# Side-chain swaps in a minibinder against a NifU domain

The site on this target, a NIF system FeS cluster assembly NifU N-terminal domain-containing protein from Pseudomonadota, posed a mixed chemical problem. Greasy side chains lay among acids and bases on helices and loops, so a binder had to cover nonpolar surface while accommodating nearby charges. All structures and binding effects here were predicted by models, not measured in experiments.

Target: MDIKQLYKKTILEHNRNPLNYGASDNYTHKAEGINAICGDQVFIYITIVNKVIMQMSFDGESCAISTASSSIMTQFLTGKTIKQAQSLFNDFCLMMDKNSNIDSVESLGEVNALAGVKNFPARIKSATLCWHTMNAALLGEKTATTE

Starting binder, 65 residues: PEDDFDLSDPEGREAFLDYVEILKELKGSPFGGKRRQRELDELVKYYKNYPDDKEFKEAVEEVLR

Backbone model:
Amino acid sequence: MDIKQLYKKTILEHNRNPLNYGASDNYTHKAEGINAICGDQVFIYITIVNKVIMQMSFDGESCAISTASSSIMTQFLTGKTIKQAQSLFNDFCLMMDKNSNIDSVESLGEVNALAGVKNFPARIKSATLCWHTMNAALLGEKTATTE
Amino acid sequence: PEDDFDLSDPEGREAFLDYVEILKELKGSPFGGKRRQRELDELVKYYKNYPDDKEFKEAVEEVLR
Repeated sequence: MDIKQLYKKTILEHNRNPLNYGASDNYTHKAEGINAICGDQVFIYITIVNKVIMQMSFDGESCAISTASSSIMTQFLTGKTIKQAQSLFNDFCLMMDKNSNIDSVESLGEVNALAGVKNFPARIKSATLCWHTMNAALLGEKTATTE
Repeated sequence: PEDDFDLSDPEGREAFLDYVEILKELKGSPFGGKRRQRELDELVKYYKNYPDDKEFKEAVEEVLR
């Protein structure tokens, strides 16, 4: 399966059955991400115990790409430490850089399916919004943007 | 959304058609389908304002079938 077919299948699966969708009643960290240009809004809720991400969920109204990225990210980062999540955030931003020729990073595992979003340069921010929001939540910040 | 997809570029037209196909698959979904339908409607409005390109318009209609 080539990278184009992989990202399309991935977007479909995660929009039909998003993982970890829903506001959390019992979180330790939370942030809101807004892409003001397209009107995407994402909330990331994180429960951290002893520096480990025990639970991560997302909520909000966003495009199909943002929803799929949020579903993948929340599932992928559950069980990671804060430091691992921050390192993976940096790896994801490197992969998604429109000027990079990096389409796969071993540490990102199934997140690499999102590399095909670079075929839609205007939608890269849709894929990264939830990751920036997650990072803001870990830093204790209330809001994030992709710029 | 006029800067979303570059429809003057063949890669941009292909990307647009791919995304329209994804939204068509999702618009009837019980989970988020209304959001996907609104998103699809906006993209269709955008393509209707594109200069007269019969091959592209036919490709969009084929995907929407």

Each step made one or more swaps in the working design, the best binder so far, and was compared with it.

## Step 1: G12I, L43Y, Y46A

Binder Gly12 and Tyr46 had no steady target contacts, and Leu43, on helix 2, grazed target Arg123. The variant was predicted to bind more strongly and became the working design.

Ile12 packed on target Pro121, while Tyr43 packed on Phe120 and hydrogen-bonded to Arg123. Ala46 stayed clear. Covering this target loop plausibly helped, though no swap was isolated.

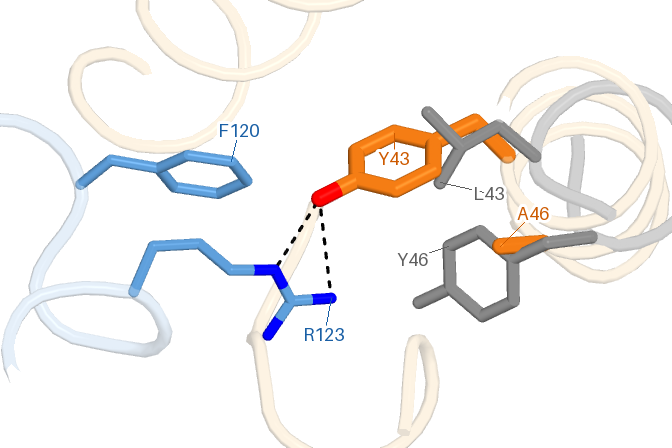
L43Y and Y46A near target Phe120 and Arg123, with old side chains gray, new ones orange and target residues blue. In every panel, a dashed line is a polar contact in that particular model; a bond that most other predictions lack is treated as absent in the text.

## Step 2: D18L

Binder Asp18, on helix 1, formed salt bridges with target Lys4 and Lys8. With leucine there, predicted binding was about equal, and the working design stood.

Leu18 packed on both lysines and target Tyr7, while binder Glu25 picked up a bridge to Lys8. These gains may have offset the lost bridges.

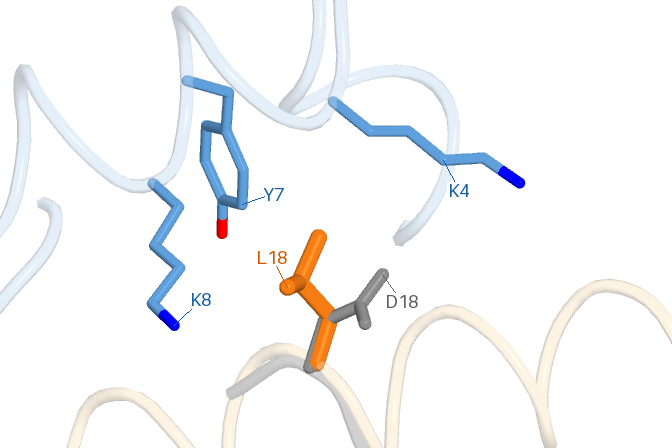
D18L beside target Lys4, Tyr7 and Lys8.

## Step 3: F5Y

Binder Phe5, in the opening loop, rested on target Phe120, Ala122 and Arg123. The computed verdict on tyrosine was unfavorable, and it was dropped.

Tyr5 kept the first two contacts and hydrogen-bonded to Arg123. That bond perhaps failed to repay the cost of drawing a hydroxyl out of water.

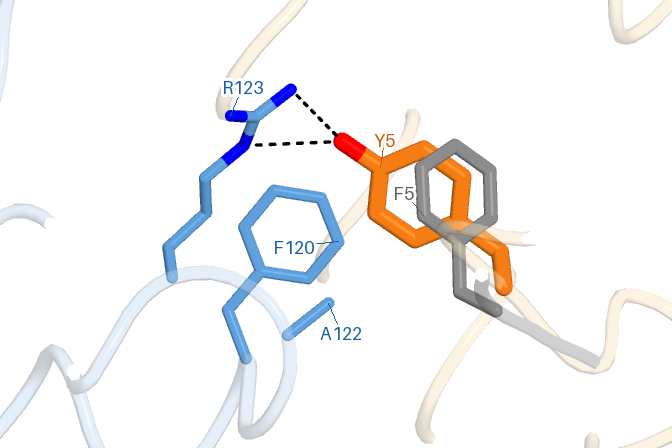
F5Y with target Phe120, Ala122 and Arg123.

## Step 4: A15L, Y19F, E25L

On binder helix 1, Ala15 touched target Phe120. Tyr19 packed on target Ala64, Ile65 and Phe120 and hydrogen-bonded to the Ala64 backbone, while Glu25 met Leu12 and paired with Arg16. The swaps impaired predicted binding and were discarded.

Leu15 reached target Asn119, and Phe19 reached Tyr7 and Ile11, but the hydrogen bond and Leu25's predecessor's salt bridge were gone. The extra nonpolar contact apparently did not compensate.

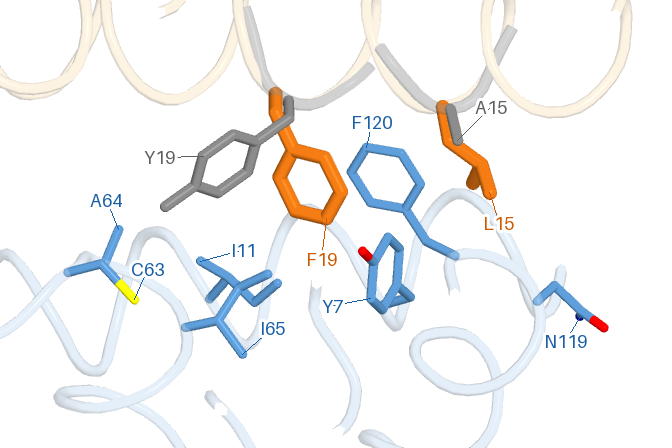
Y19F and A15L among target Tyr7, Ile11, Ile65, Asn119 and Phe120.

## Step 5: F5D, Y19R, E25D

Binder Phe5 and Tyr19 both leaned on target Phe120, and Glu25 paired with Arg16. Predicted binding deteriorated sharply, so the working design stayed.

The variant could not be placed reliably. Putting charges where two rings had covered nonpolar surface was a likely cause.

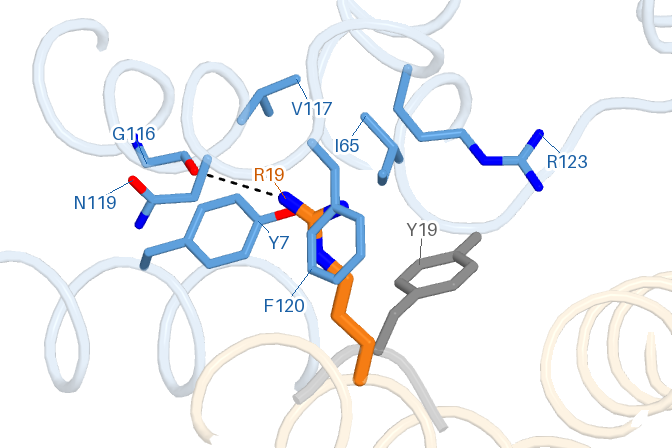
Y19R near target Tyr7, Ile65, Phe120 and Arg123.

## Step 6: Y19W

Binder Tyr19 sat against target Ala64, Ile65 and Phe120. The tryptophan variant was predicted to bind far less strongly and was set aside.

Trp19 hydrogen-bonded to target Tyr7 and reached Ile11, but binder Phe5, Ile12 and Ile22 lost their contacts with Ala122, Pro121 and Ile11, respectively. The larger ring probably crowded the interface.

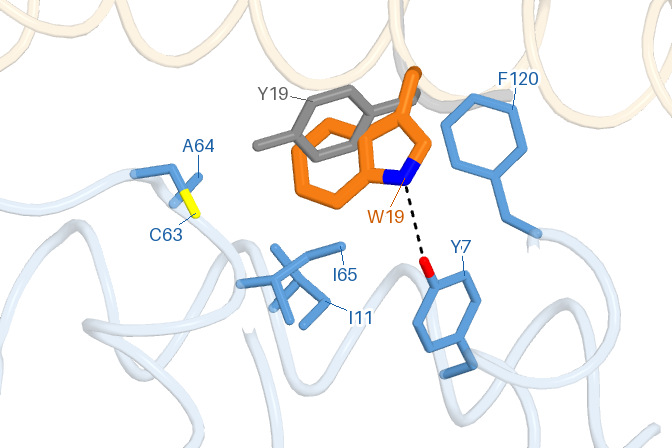
Y19W among target Tyr7, Ile11, Ala64, Ile65 and Phe120.

## Step 7: L23F, R35I, R36K

Binder Leu23 brushed target Ala64. On helix 2, Arg35 paired with target Asp40, and Arg36 hydrogen-bonded to Asn15 and the Ser62 backbone. With these swaps, modelled binding was much worse, and none was kept.

No dependable pose emerged. Isoleucine could not supply the Asp40 bridge, but any of the three may have contributed.

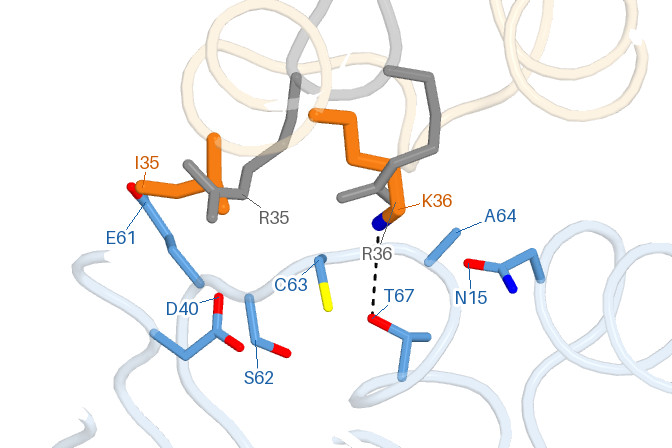
R36K and R35I near target Asn15, Asp40, Glu61 and Ser62.

## Step 8: P1V, S29W, R36L

Binder Pro1 touched target Cys38, loop residue Ser29 skimmed Arg16, and Arg36 bonded to Asn15 and Ser62. The prediction was strongly unfavorable, leaving the working design unchanged.

Val1 had no steady partner, while Trp29 packed on target Arg16 and bonded to its backbone. Leu36 touched only target Ala64, and its inability to hydrogen-bond may have mattered.

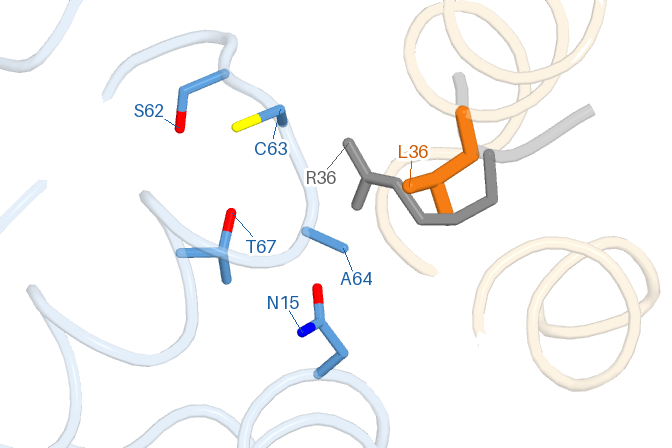
R36L with target Asn15, Ser62, Cys63 and Ala64.

## Step 9: E11Q, A15L, R36K

Binder Glu11 grazed target Asn119, Ala15 touched Phe120, and Arg36 held Asn15 and Ser62. The trio weakened predicted binding and was not carried forward.

Gln11 merely brushed target Lys4, while Lys36 preserved arginine's contacts and added a bond to Thr67. Leu15 stayed on target Phe120, but binder Ile12 left Pro121, as in step 4, suggesting that bulk at position 15 disturbed nearby packing.

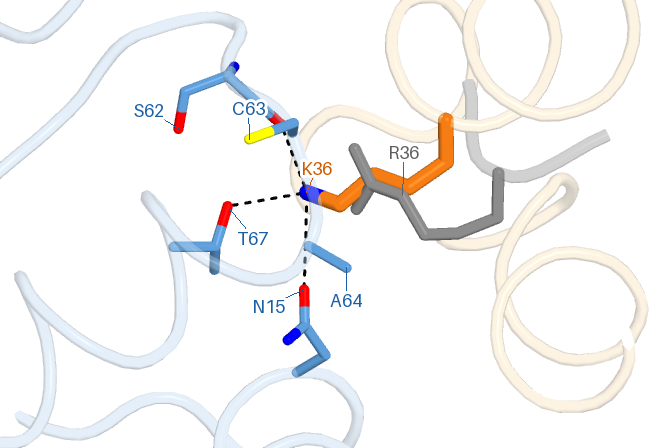
R36K with target Asn15, Ser62, Ala64 and Thr67.

## Step 10: D18N

Binder Asp18 still paired with target Lys4 and Lys8. With asparagine, predicted binding improved, giving a new working design.

Asn18 made no steady contact, and binder Asp4 regained a bridge to target Arg123. These contacts did not clearly explain the gain, though with step 2 the result suggested that Asp18's bridges were dispensable.

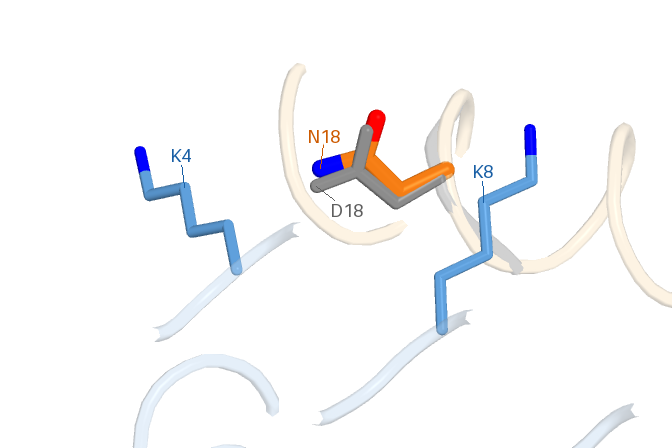
D18N beside target Lys4 and Lys8.

## Step 11: E2P, D3F, G33A

Binder Glu2 and Asp3, in the opening loop, and Gly33, on helix 2, had no steady target partners. The variant was computed to bind more strongly and became the working design.

None of the new residues engaged the target. Elsewhere, binder Phe16 met target Phe120, Glu25 and Arg35 gained backbone hydrogen bonds with Arg16 and Cys38, and Tyr19 let go of Ala64. The benefit was probably indirect, perhaps from a stiffer loop or steadier helix.

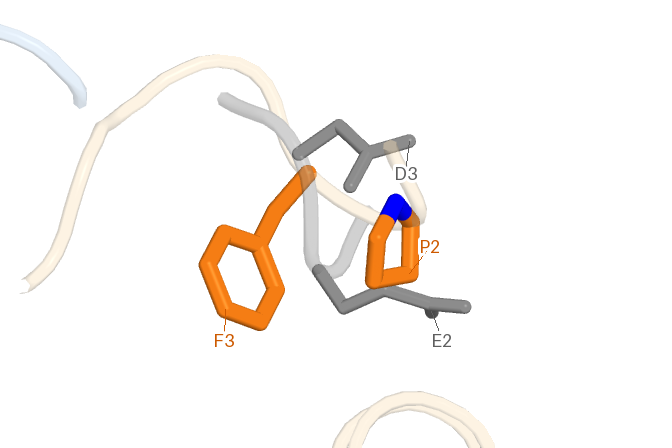
E2P and D3F, with no target residue close enough to draw.

## Step 12: D4V, E25S, R35H

Binder Asp4 lay at the fringe near target Arg123, Glu25 paired with Lys8, and Arg35 paired with Asp40. Once swapped, the binder was expected to bind far worse, so all three were dropped.

Its placement was uncertain. Shorter, largely uncharged residues at 25 and 35 probably could not sustain either bridge.

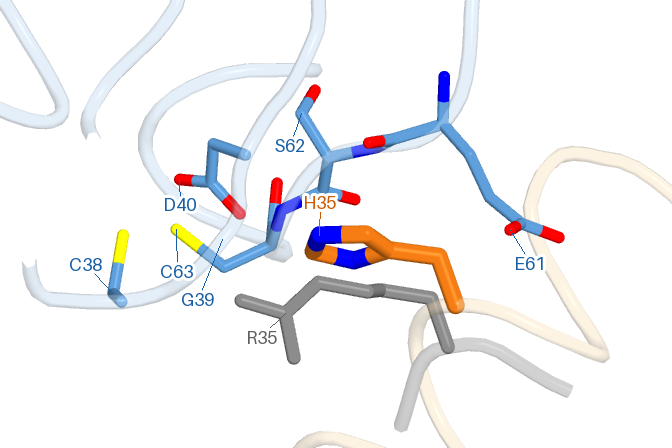
R35H near target Cys38, Asp40 and Glu61, with the variant laid onto the earlier design's pose.

## Step 13: F5Y, I12V, A15M

Binder Phe5, Ile12 and Ala15 together covered target Phe120, Pro121 and Ala122. The computed effect was heavily unfavorable, and the working design stood.

Tyr5 only grazed target Arg123, and Val12 lost Pro121. Met15 packed on target Phe120 and Arg123, while binder Phe16 left Phe120. The close fit around this loop seemed to have loosened.

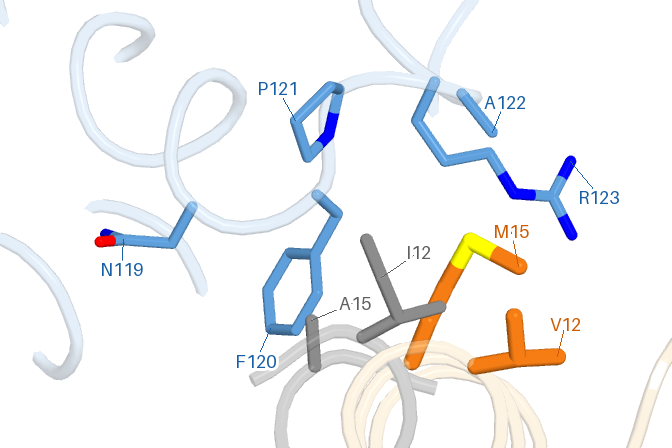
A15M and I12V near target Phe120, Pro121 and Arg123.

## Step 14: F5H, R35Y, E39D

Binder Phe5 packed on target Phe120 and Ala122, Arg35 held Cys38 and Asp40, and Glu39 paired with Arg123. The swaps greatly impaired predicted binding and were discarded.

His5 and Asp39 made only glancing contact, and Tyr35 just packed on target Glu61 and Ser62. Losing two salt bridges along with ring packing probably added up.

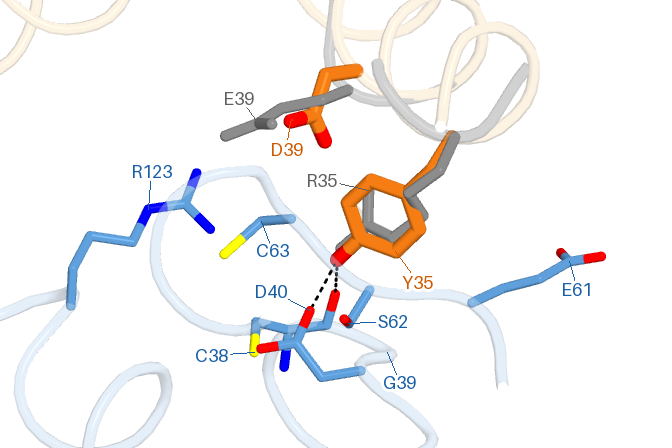
R35Y and E39D with target Asp40, Glu61, Ser62 and Arg123.

## Step 15: I12F, Y19I, K34I

Binder Ile12 touched target Pro121, Tyr19 packed on Ile65 and Phe120, and Lys34 skimmed Glu61. Modelled binding fell steeply, and nothing was carried forward.

Phe12 and Ile19 kept the same partners, while Ile34 had none. Binder Ile22 lost target Tyr7 and Phe31 lost Thr67, hinting at a shifted fit, but the contacts poorly explained so large a drop.

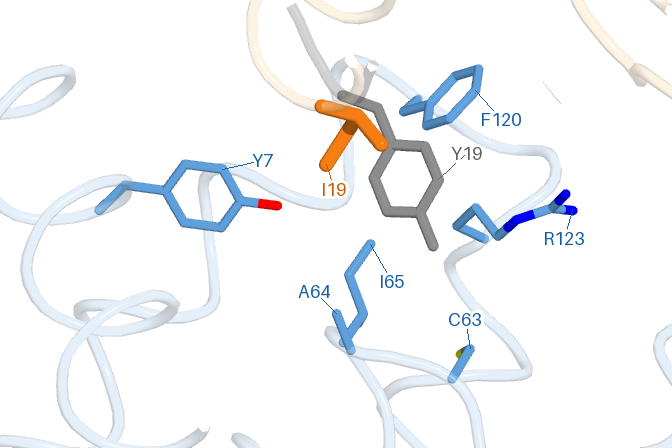
Y19I among target Tyr7, Ala64, Ile65 and Phe120.

## Step 16: E25R

Binder Glu25 paired with target Lys8, packed on Leu12 and made a backbone hydrogen bond with Arg16. The arginine variant was predicted to bind far less strongly and was set aside.

The binder adopted a different pose, with Arg25 off the target. Repulsion from target Lys8 and Arg16 was the likely reason.

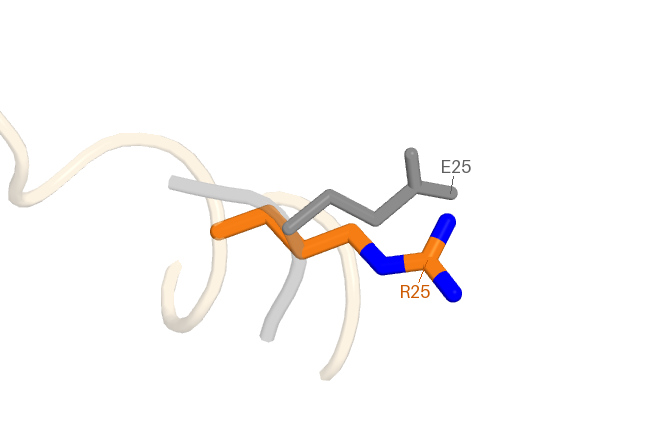
E25R, with the old binder laid onto the new pose and no target residue close enough to draw.

## Step 17: E21V, E25Y, R35L

Binder Glu21 brushed target Lys8, Glu25 paired with it, and Arg35 held Cys38 and Asp40. With these swaps, predicted binding was much worse, and the working design remained.

Val21 lost contact, Tyr25 grazed target Leu12 and Arg16, and Leu35 touched only Glu61. Binder Glu39 also lost its bridge to target Arg123. Stripping away charge pairs was the probable cost.

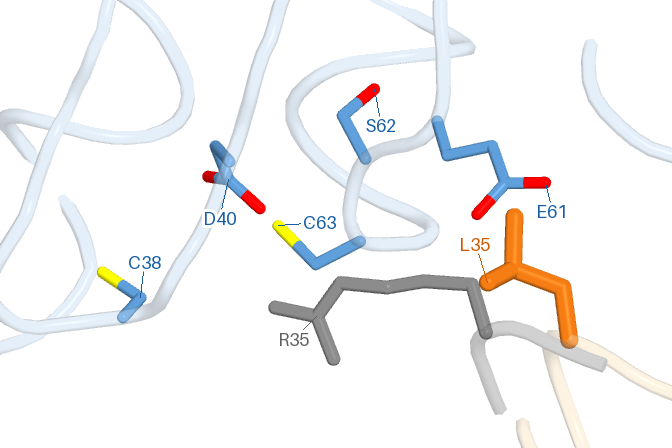
R35L near target Cys38, Asp40, Glu61 and Ser62.

## The final design

The best design came from step 11 and carried E2P, D3F, G12I, D18N, G33A, L43Y and Y46A. It was predicted to bind far better than the start, with a confidently modelled interface.

Final binder: PPFDFDLSDPEIREAFLNYVEILKELKGSPFGAKRRQRELDEYVKAYKNYPDDKEFKEAVEEVLR

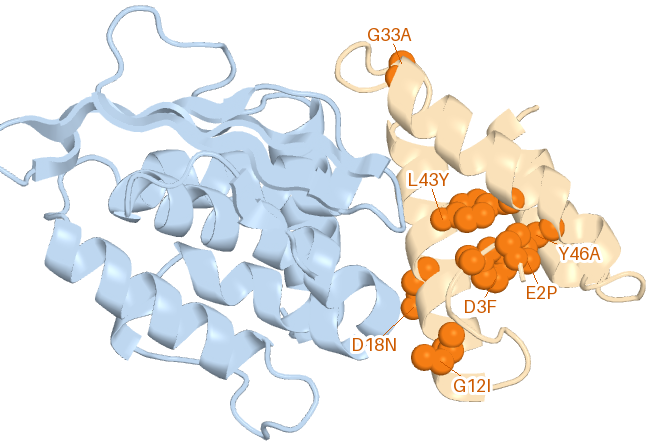
The final complex, with the target pale blue, the binder pale orange and side chains that differ from the start as orange spheres.

## What this target wants

The predictions favored closely fitted nonpolar cover for target Ile65, Phe120, Pro121 and Ala122. The binder supplied it through phenylalanines at 5 and 16, isoleucine at 12, a small alanine at 15 and tyrosine at 19. Binder Ile22, Leu26 and Phe31 extended the packing across the target's first helix and the following loop, though they were never varied.

Around this, the predictions favored long, complementary charges: binder Glu25 facing target Lys8, Arg35 facing Asp40, and Glu39 facing Arg123, which also bonded to binder Tyr43. Binder Glu14 and Arg38 added untested pairs with target Lys4 and Glu61. Not every salt bridge helped, since neutral asparagine was preferred at binder position 18.

The clearest things to avoid, each tested alone, were a hydroxyl on the ring at binder position 5, tryptophan at 19 and arginine at 25. Enlarging Ala15, shortening Glu39 and replacing Arg35 or Arg36 also accompanied weaker predicted binding, but only in combination with other swaps.